User: The target is a hotdog fold domain-containing protein from Megasphaera, possibly one domain of it. Where does this 91-residue minibinder sit on it?

Target: MTTACMAALSVRFLAKSWGTYVFKKTGMPAYTADLHIRFREAVPIGEEIRVVGRLKSQRNRLYLMEGIVYKATGAVAATAEAKLMAEK

Starting binder: QPLTAEVTIRPISKSKSERRQESLLLIAVILALVYMQFIAEKGQPPSKEELVEALREEREGVLEEIGEEDEEEAEEMKELFDQMIEQIANQ

Modelled complex:
Amino acid sequence: MTTACMAALSVRFLAKSWGTYVFKKTGMPAYTADLHIRFREAVPIGEEIRVVGRLKSQRNRLYLMEGIVYKATGAVAATAEAKLMAEK
Amino acid sequence: QPLTAEVTIRPISKSKSERRQESLLLIAVILALVYMQFIAEKGQPPSKEELVEALREEREGVLEEIGEEDEEEAEEMKELFDQMIEQIANQ
Repeated sequence: MTTACMAALSVRFLAKSWGTYVFKKTGMPAYTADLHIRFREAVPIGEEIRVVGRLKSQRNRLYLMEGIVYKATGAVAATAEAKLMAEK
Repeated sequence: QPLTAEVTIRPISKSKSERRQESLLLIAVILALVYMQFIAEKGQPPSKEELVEALREEREGVLEEIGEEDEEEAEEMKELFDQMIEQIANQ
């Protein structure tokens, strides 16, 4: 099994489960319209990482969210972007 | 200033395999998603206690998704999850 196969499996897991699993656990009255995750660089074990989540913008019921994983060097190891549509 | 949450952690492991590095990055992304969820739902970042509880729930979901198919992968994932949760809880 190659590294590409393992990464693809992990992305499929996140894409399939996030919209139903994570939101079910928080009770949020909204649904995911879009979710994009990009793995850019490996993060060596034993090094510090900084994990960030934030609201980029909101227009009506649409929330644009961003997640970023930084390496100790400041380089971006991964990003996540989500569009969430609130029920009301 | 947009609402933002962040944390710094230092995952460690006896194994430095490529699989462990991939698992670590996956959990870090899950942590980012949890932040995004709380900010979108409640309009504010999670408290430390809320974050720890949410990550424990995420851990159970990931372990269930892996299932009995690969007990070694499940154990590796649990170790990394628990370590990161412990580090967050102790900050």

Expert: The binder's strand pairs with target strand I49 to L55, while its first helix lies against the target's sheet and neighboring helical residues. All structures and effects on binding here are computed, not measured. Each design changes the template, meaning the best binder so far.

User: Binder I30 grazes target L14, and A40 rests against target Y63 and M65. Does I30E/A40P weaken or strengthen association?

Expert: It is predicted to weaken it greatly. E30 meets target L14, and P40 keeps Y63 but loses M65. Proline may distort the helix, and glutamate suits a hydrophobic neighbor poorly.

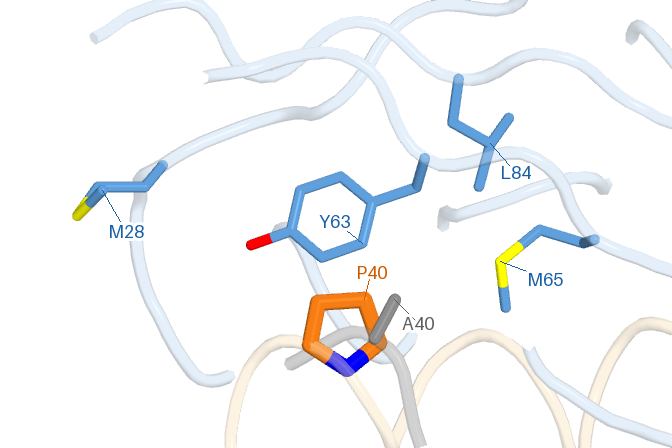
A40P with target M28, Y63, M65 and L84, showing the old side chain gray, the new orange and target residues blue. Each close-up shows one of several predicted models, with close polar atoms joined by dashes; the discussion ignores those that don't recur across predictions.

User: Binder Q21 skims target A42 to I45, and V62 contacts target F13. Does Q21P/V62I bind less well than the template?

Expert: Yes, far less well in the prediction, with no reliable placement. Proline, lacking a backbone NH, may disrupt the first helix.

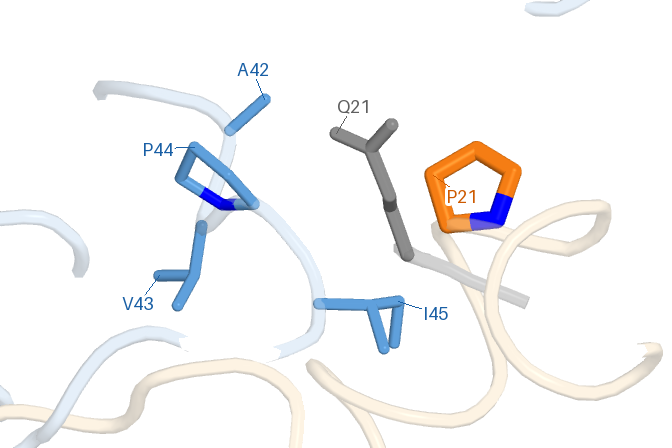
Q21P laid onto the template's pose, beside target A42 to I45.

User: Binder A28 meets target V69, and E58 meets target Y21. What's A28Q/E58M likely to do to binding?

Expert: Likely diminish it sharply. No convincing complex emerges; glutamine may be too large and polar for alanine's spot.

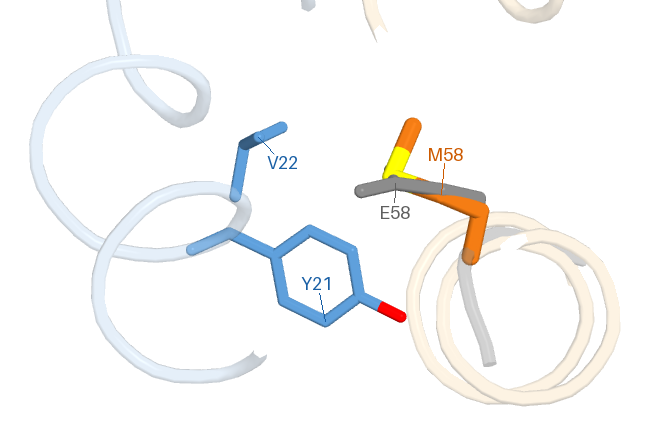
E58M laid onto the template's pose, beside target Y21 and V22.

User: Binder Q1 has no consistent contact, and I12 brushes target I45. Does Q1N/I12V weaken or strengthen association?

Expert: It is predicted to strengthen it, and this design becomes the template. N1 stays free and V12 only brushes target I45 and G46, so the contacts don't explain the gain.

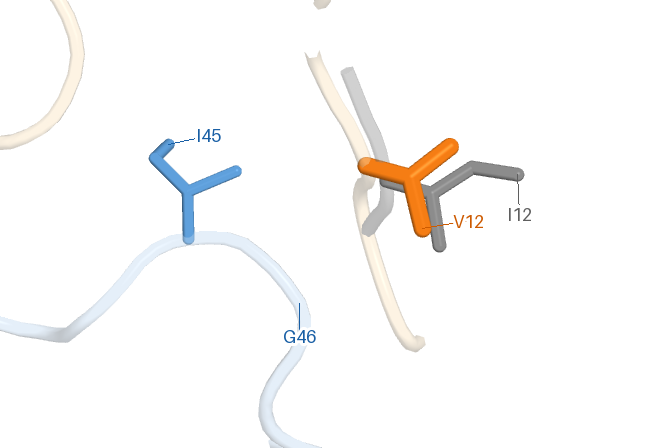
I12V with target I45 and G46.

User: Binder P11 shares a backbone hydrogen bond with target G46, while K14 has no steady partner. Does P11K/K14P bind less well?

Expert: Yes, computed binding is far poorer and the placement uncertain. Moving the proline may reshape this loop.

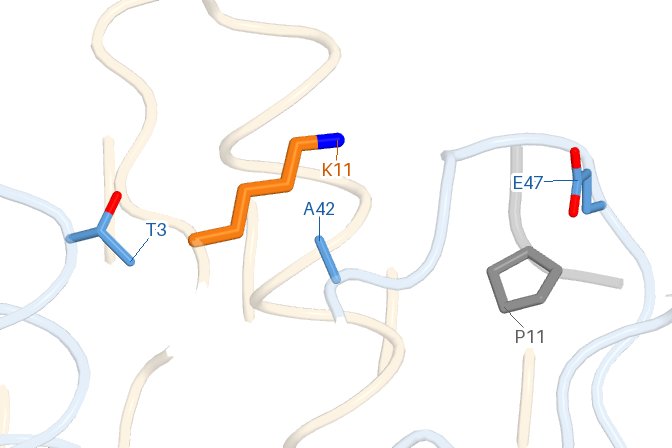
P11K laid onto the template's pose, with target T3, A42 and E47.

User: Binder M36 nestles against target M65, E66, A80 and A82, and E58 grazes target S17 and Y21. What's M36L/E58D likely to do?

Expert: Likely diminish binding greatly, leaving no dependable pose. Branched leucine may fit the sheet worse than flexible methionine, though D58 could also contribute.

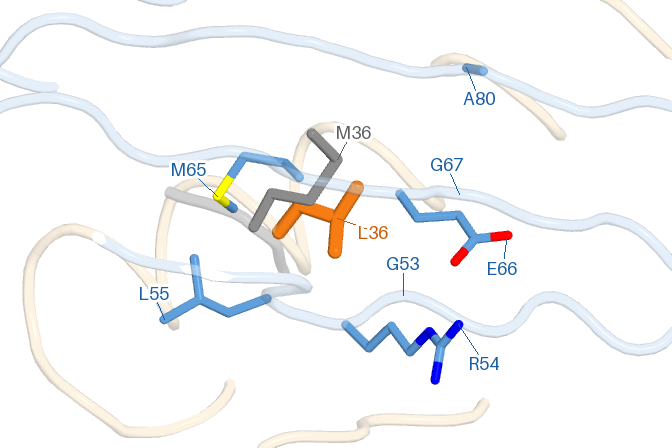
M36L with target G53, M65, E66, G67 and A80.

User: Binder E41 touches target T26, while E65 contacts target F13 and forms a salt bridge with target K16. Does E41K/E65Q weaken or strengthen association?

Expert: It weakens it markedly in the model, and the binder's position is unresolved. Losing negative charge near target lysines may be responsible.

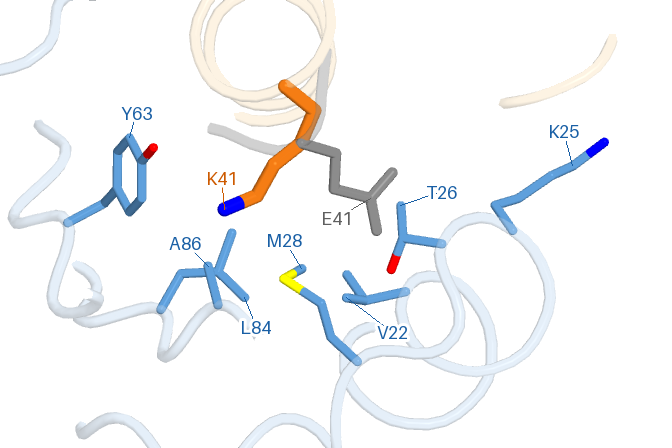
E41K with target V22, K25, T26 and M28.

User: Binder V12 skims target I45 and G46, and A40 contacts target M65. Does V12T/A40T bind less well?

Expert: Yes, it is expected to bind far less well, with no clear pose. Polar, beta-branched threonine may suit helical position 40 poorly.

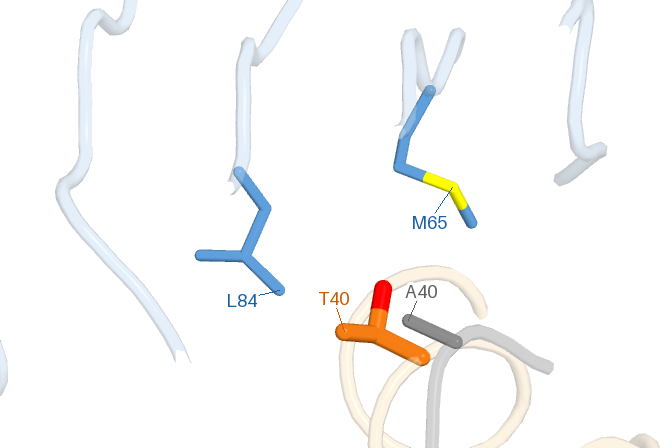
A40T with target M65 and L84.

User: Binder V7 pairs its backbone with target V51, and V62 now lacks a steady contact. What's V7I/V62T likely to do?

Expert: Likely enhance binding, so both changes join the template. I7 keeps the backbone bond, T62 has no steady partner, and binder E65 loses its salt bridge to target K16. These contacts leave the improvement unexplained.

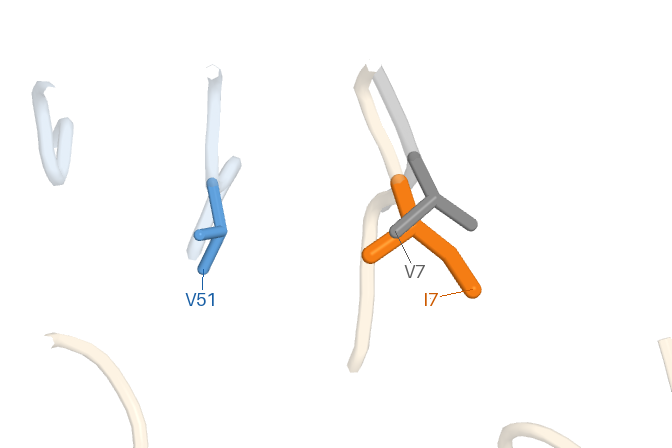
V7I with target V51.

User: Binder I27 has no consistent contact, and I66 grazes target M6. Does I27A/I66M weaken or strengthen association?

Expert: It is predicted to weaken it greatly. Neither new residue holds the target; binder M36 loses target A80, while binder E57 gains a salt bridge to target K24. The isoleucines may support the binder's own fold.

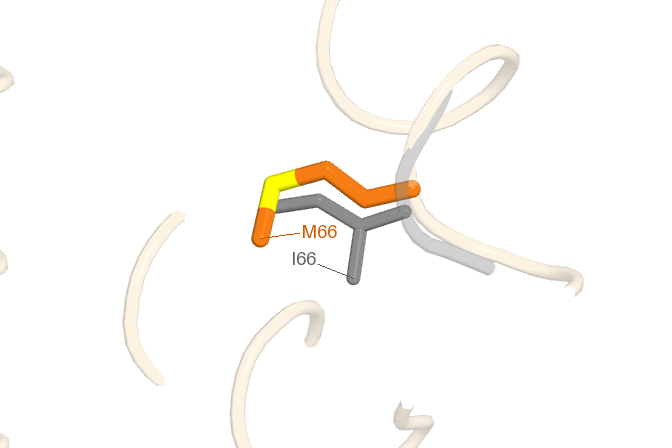
I66M, with the old binder laid onto the new pose.

User: Binder P11 bonds to target G46 and contacts I49, while L33 lies against target L14 and I37. Does P11Y/L33F bind less well?

Expert: Yes, far less well by prediction, without a trustworthy pose. Tyrosine may loosen the loop, or phenylalanine may crowd the interface.

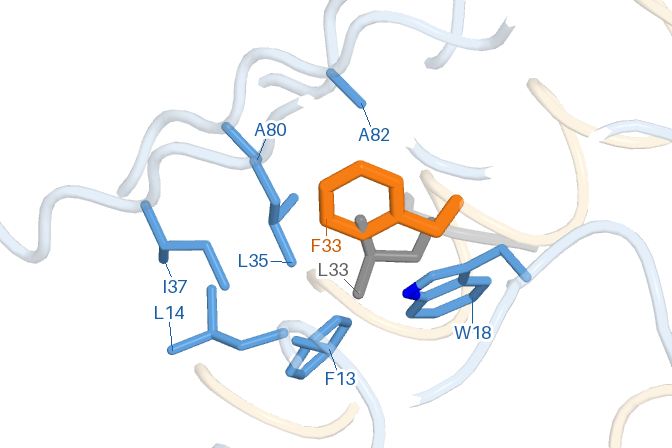
L33F with target F13, L14, W18 and I37.

User: Binder R10 hydrogen-bonds to target G46's backbone and forms a salt bridge with target E48. Binder K16 brushes target I45. What's R10H/K16R likely to do?

Expert: Likely diminish binding severely. H10 still touches E48 but loses both polar links, while R16 only brushes I45. Histidine probably lacks the necessary reach and charge.

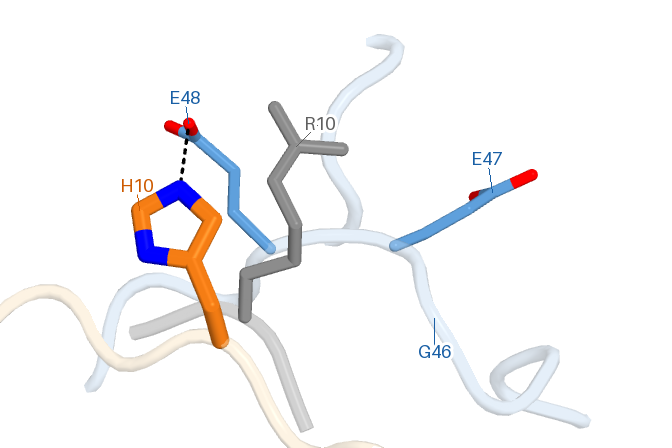
R10H with target G46, E47 and E48.

User: Binder L31 contacts target V51, and V34 skims target W18. Does L31Y/V34W weaken or strengthen association?

Expert: Modelled association is much weaker, with no reliable arrangement. The large rings may keep the helix from seating.

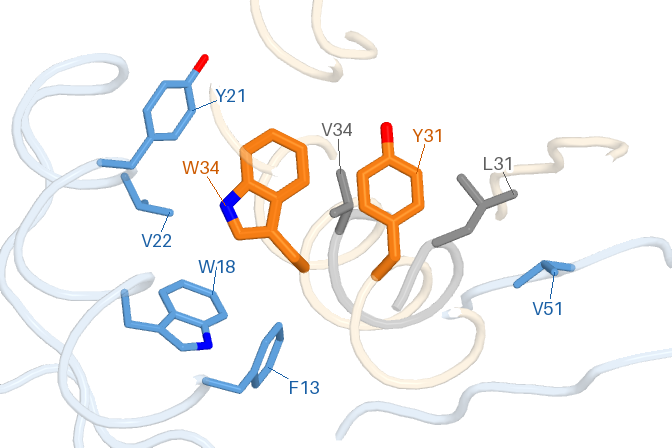
L31Y/V34W with target F13, W18, Y21, V22 and V51.

User: Binder R10 holds target G46 and E48, and E22 touches target T3. Does R10E/E22Q bind less well?

Expert: Yes, predicted binding falls steeply, and placement is uncertain. E10 may be repelled by target E47 and E48, again suggesting that positive charge helps here.

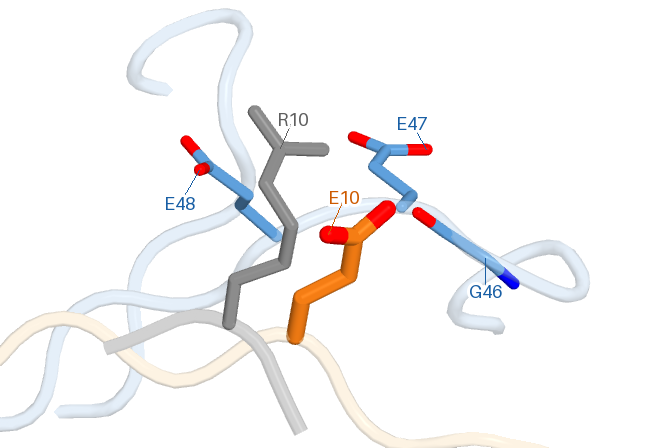
R10E with target G46, E47 and E48.

User: Binder A5 pairs its backbone with target G53, and Q21 rests on target V43 and P44. What's A5G/Q21N likely to do?

Expert: Likely diminish binding greatly. G5 keeps the pairing, and N21 touches target A42 and hydrogen-bonds to V43's backbone. However, binder L24 and L25 lose target I45 and V69, respectively, and that lost packing may outweigh the new bond.

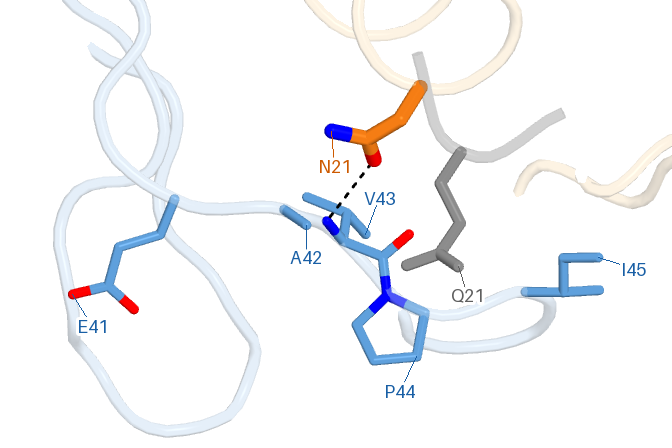
Q21N with target E41 to I45.

User: Binder V29 contacts target I37 and F39, and I30 contacts target L14. Does V29Q/I30M weaken or strengthen association?

Expert: It is expected to weaken it sharply, with no convincing pose. Burying glutamine's amide among hydrophobic residues is probably costly.

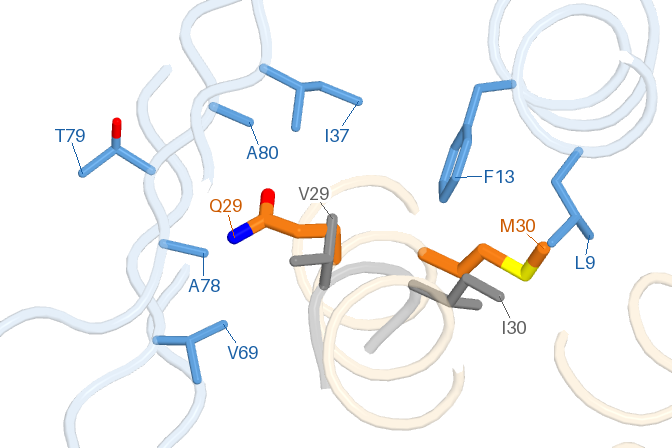
V29Q/I30M with target L9, F13, I37, V69 and A80.

User: Binder E22 meets target T3, and A40 meets target M65. Does E22L/A40T bind less well?

Expert: Yes, computed binding is far worse and the pose unresolved. A second setback with A40T casts suspicion on threonine, though neither design isolates it.

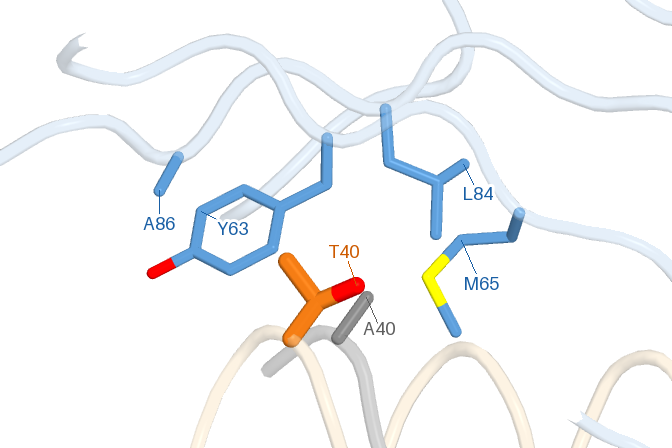
A40T with target Y63, M65, L84 and A86.

User: Binder E58 now contacts target L14, while E69 has no steady partner. What's E58Q/E69D likely to do?

Expert: Likely diminish binding greatly. Q58 hydrogen-bonds to target S17 and meets W18 and Y21; D69 stays free. The binder shifts, its T4 losing target R54 and its L24 losing target V43 and I45, perhaps costing more than the new contacts repay.

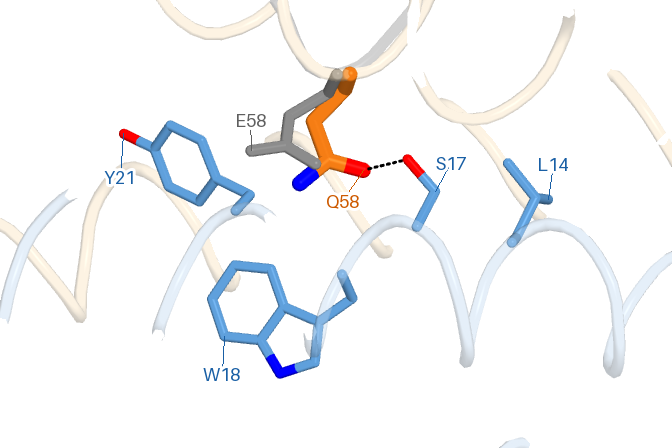
E58Q with target L14, S17, W18 and Y21, the old binder laid onto the new pose.

User: Binder A5 pairs with target G53, and Q21 contacts target V43 and P44. Does A5V/Q21H weaken or strengthen association?

Expert: It is predicted to weaken it greatly. V5 keeps the pairing and presses on G53, while H21 meets target A42 and V43. Binder L24 trades target I45 for I49, and binder V29 and Y35 lose target F39 and G53, so the helix may seat less well.

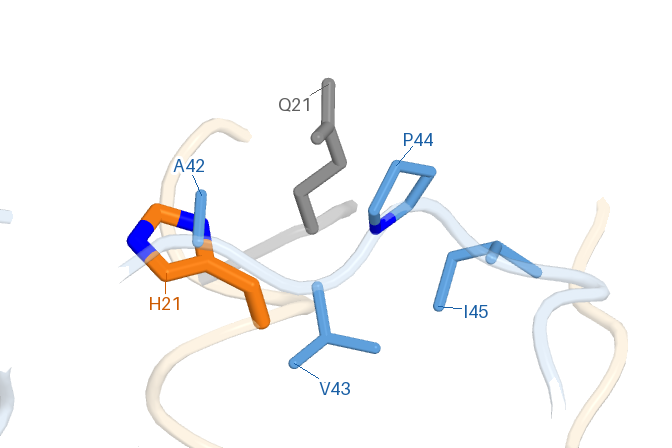
Q21H with target A42 to I45.

User: Which design is best overall?

Expert: The one carrying Q1N/V7I/I12V/V62T, with a confidently modelled interface and far better predicted binding than the start: NPLTAEITIRPVSKSKSERRQESLLLIAVILALVYMQFIAEKGQPPSKEELVEALREEREGTLEEIGEEDEEEAEEMKELFDQMIEQIANQ

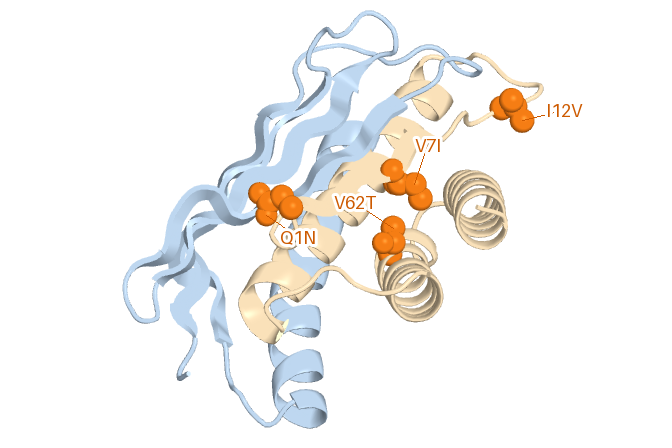
The final complex, target pale blue and binder pale orange, with changed side chains as orange spheres.

User: What does this target want from a binder?

Expert: The predictions favor backbone pairing through binder positions 3, 5, 7 and 9, with E6 and R10 complementing the charges of target R50 and E48, followed by proline at 11. On the first helix, they favor aliphatic L24, L25, V29, I30, L31 and L33 against hydrophobic target residues, flexible M36 across the sheet, and small alanines at 28 and 40. Keeping binder Q21 and E58 is also favored.

They disfavor helical prolines, bulky aromatics or polar groups replacing that hydrophobic face, and loss of R10's charge. Because the changes come in pairs, each single-position preference remains an inference.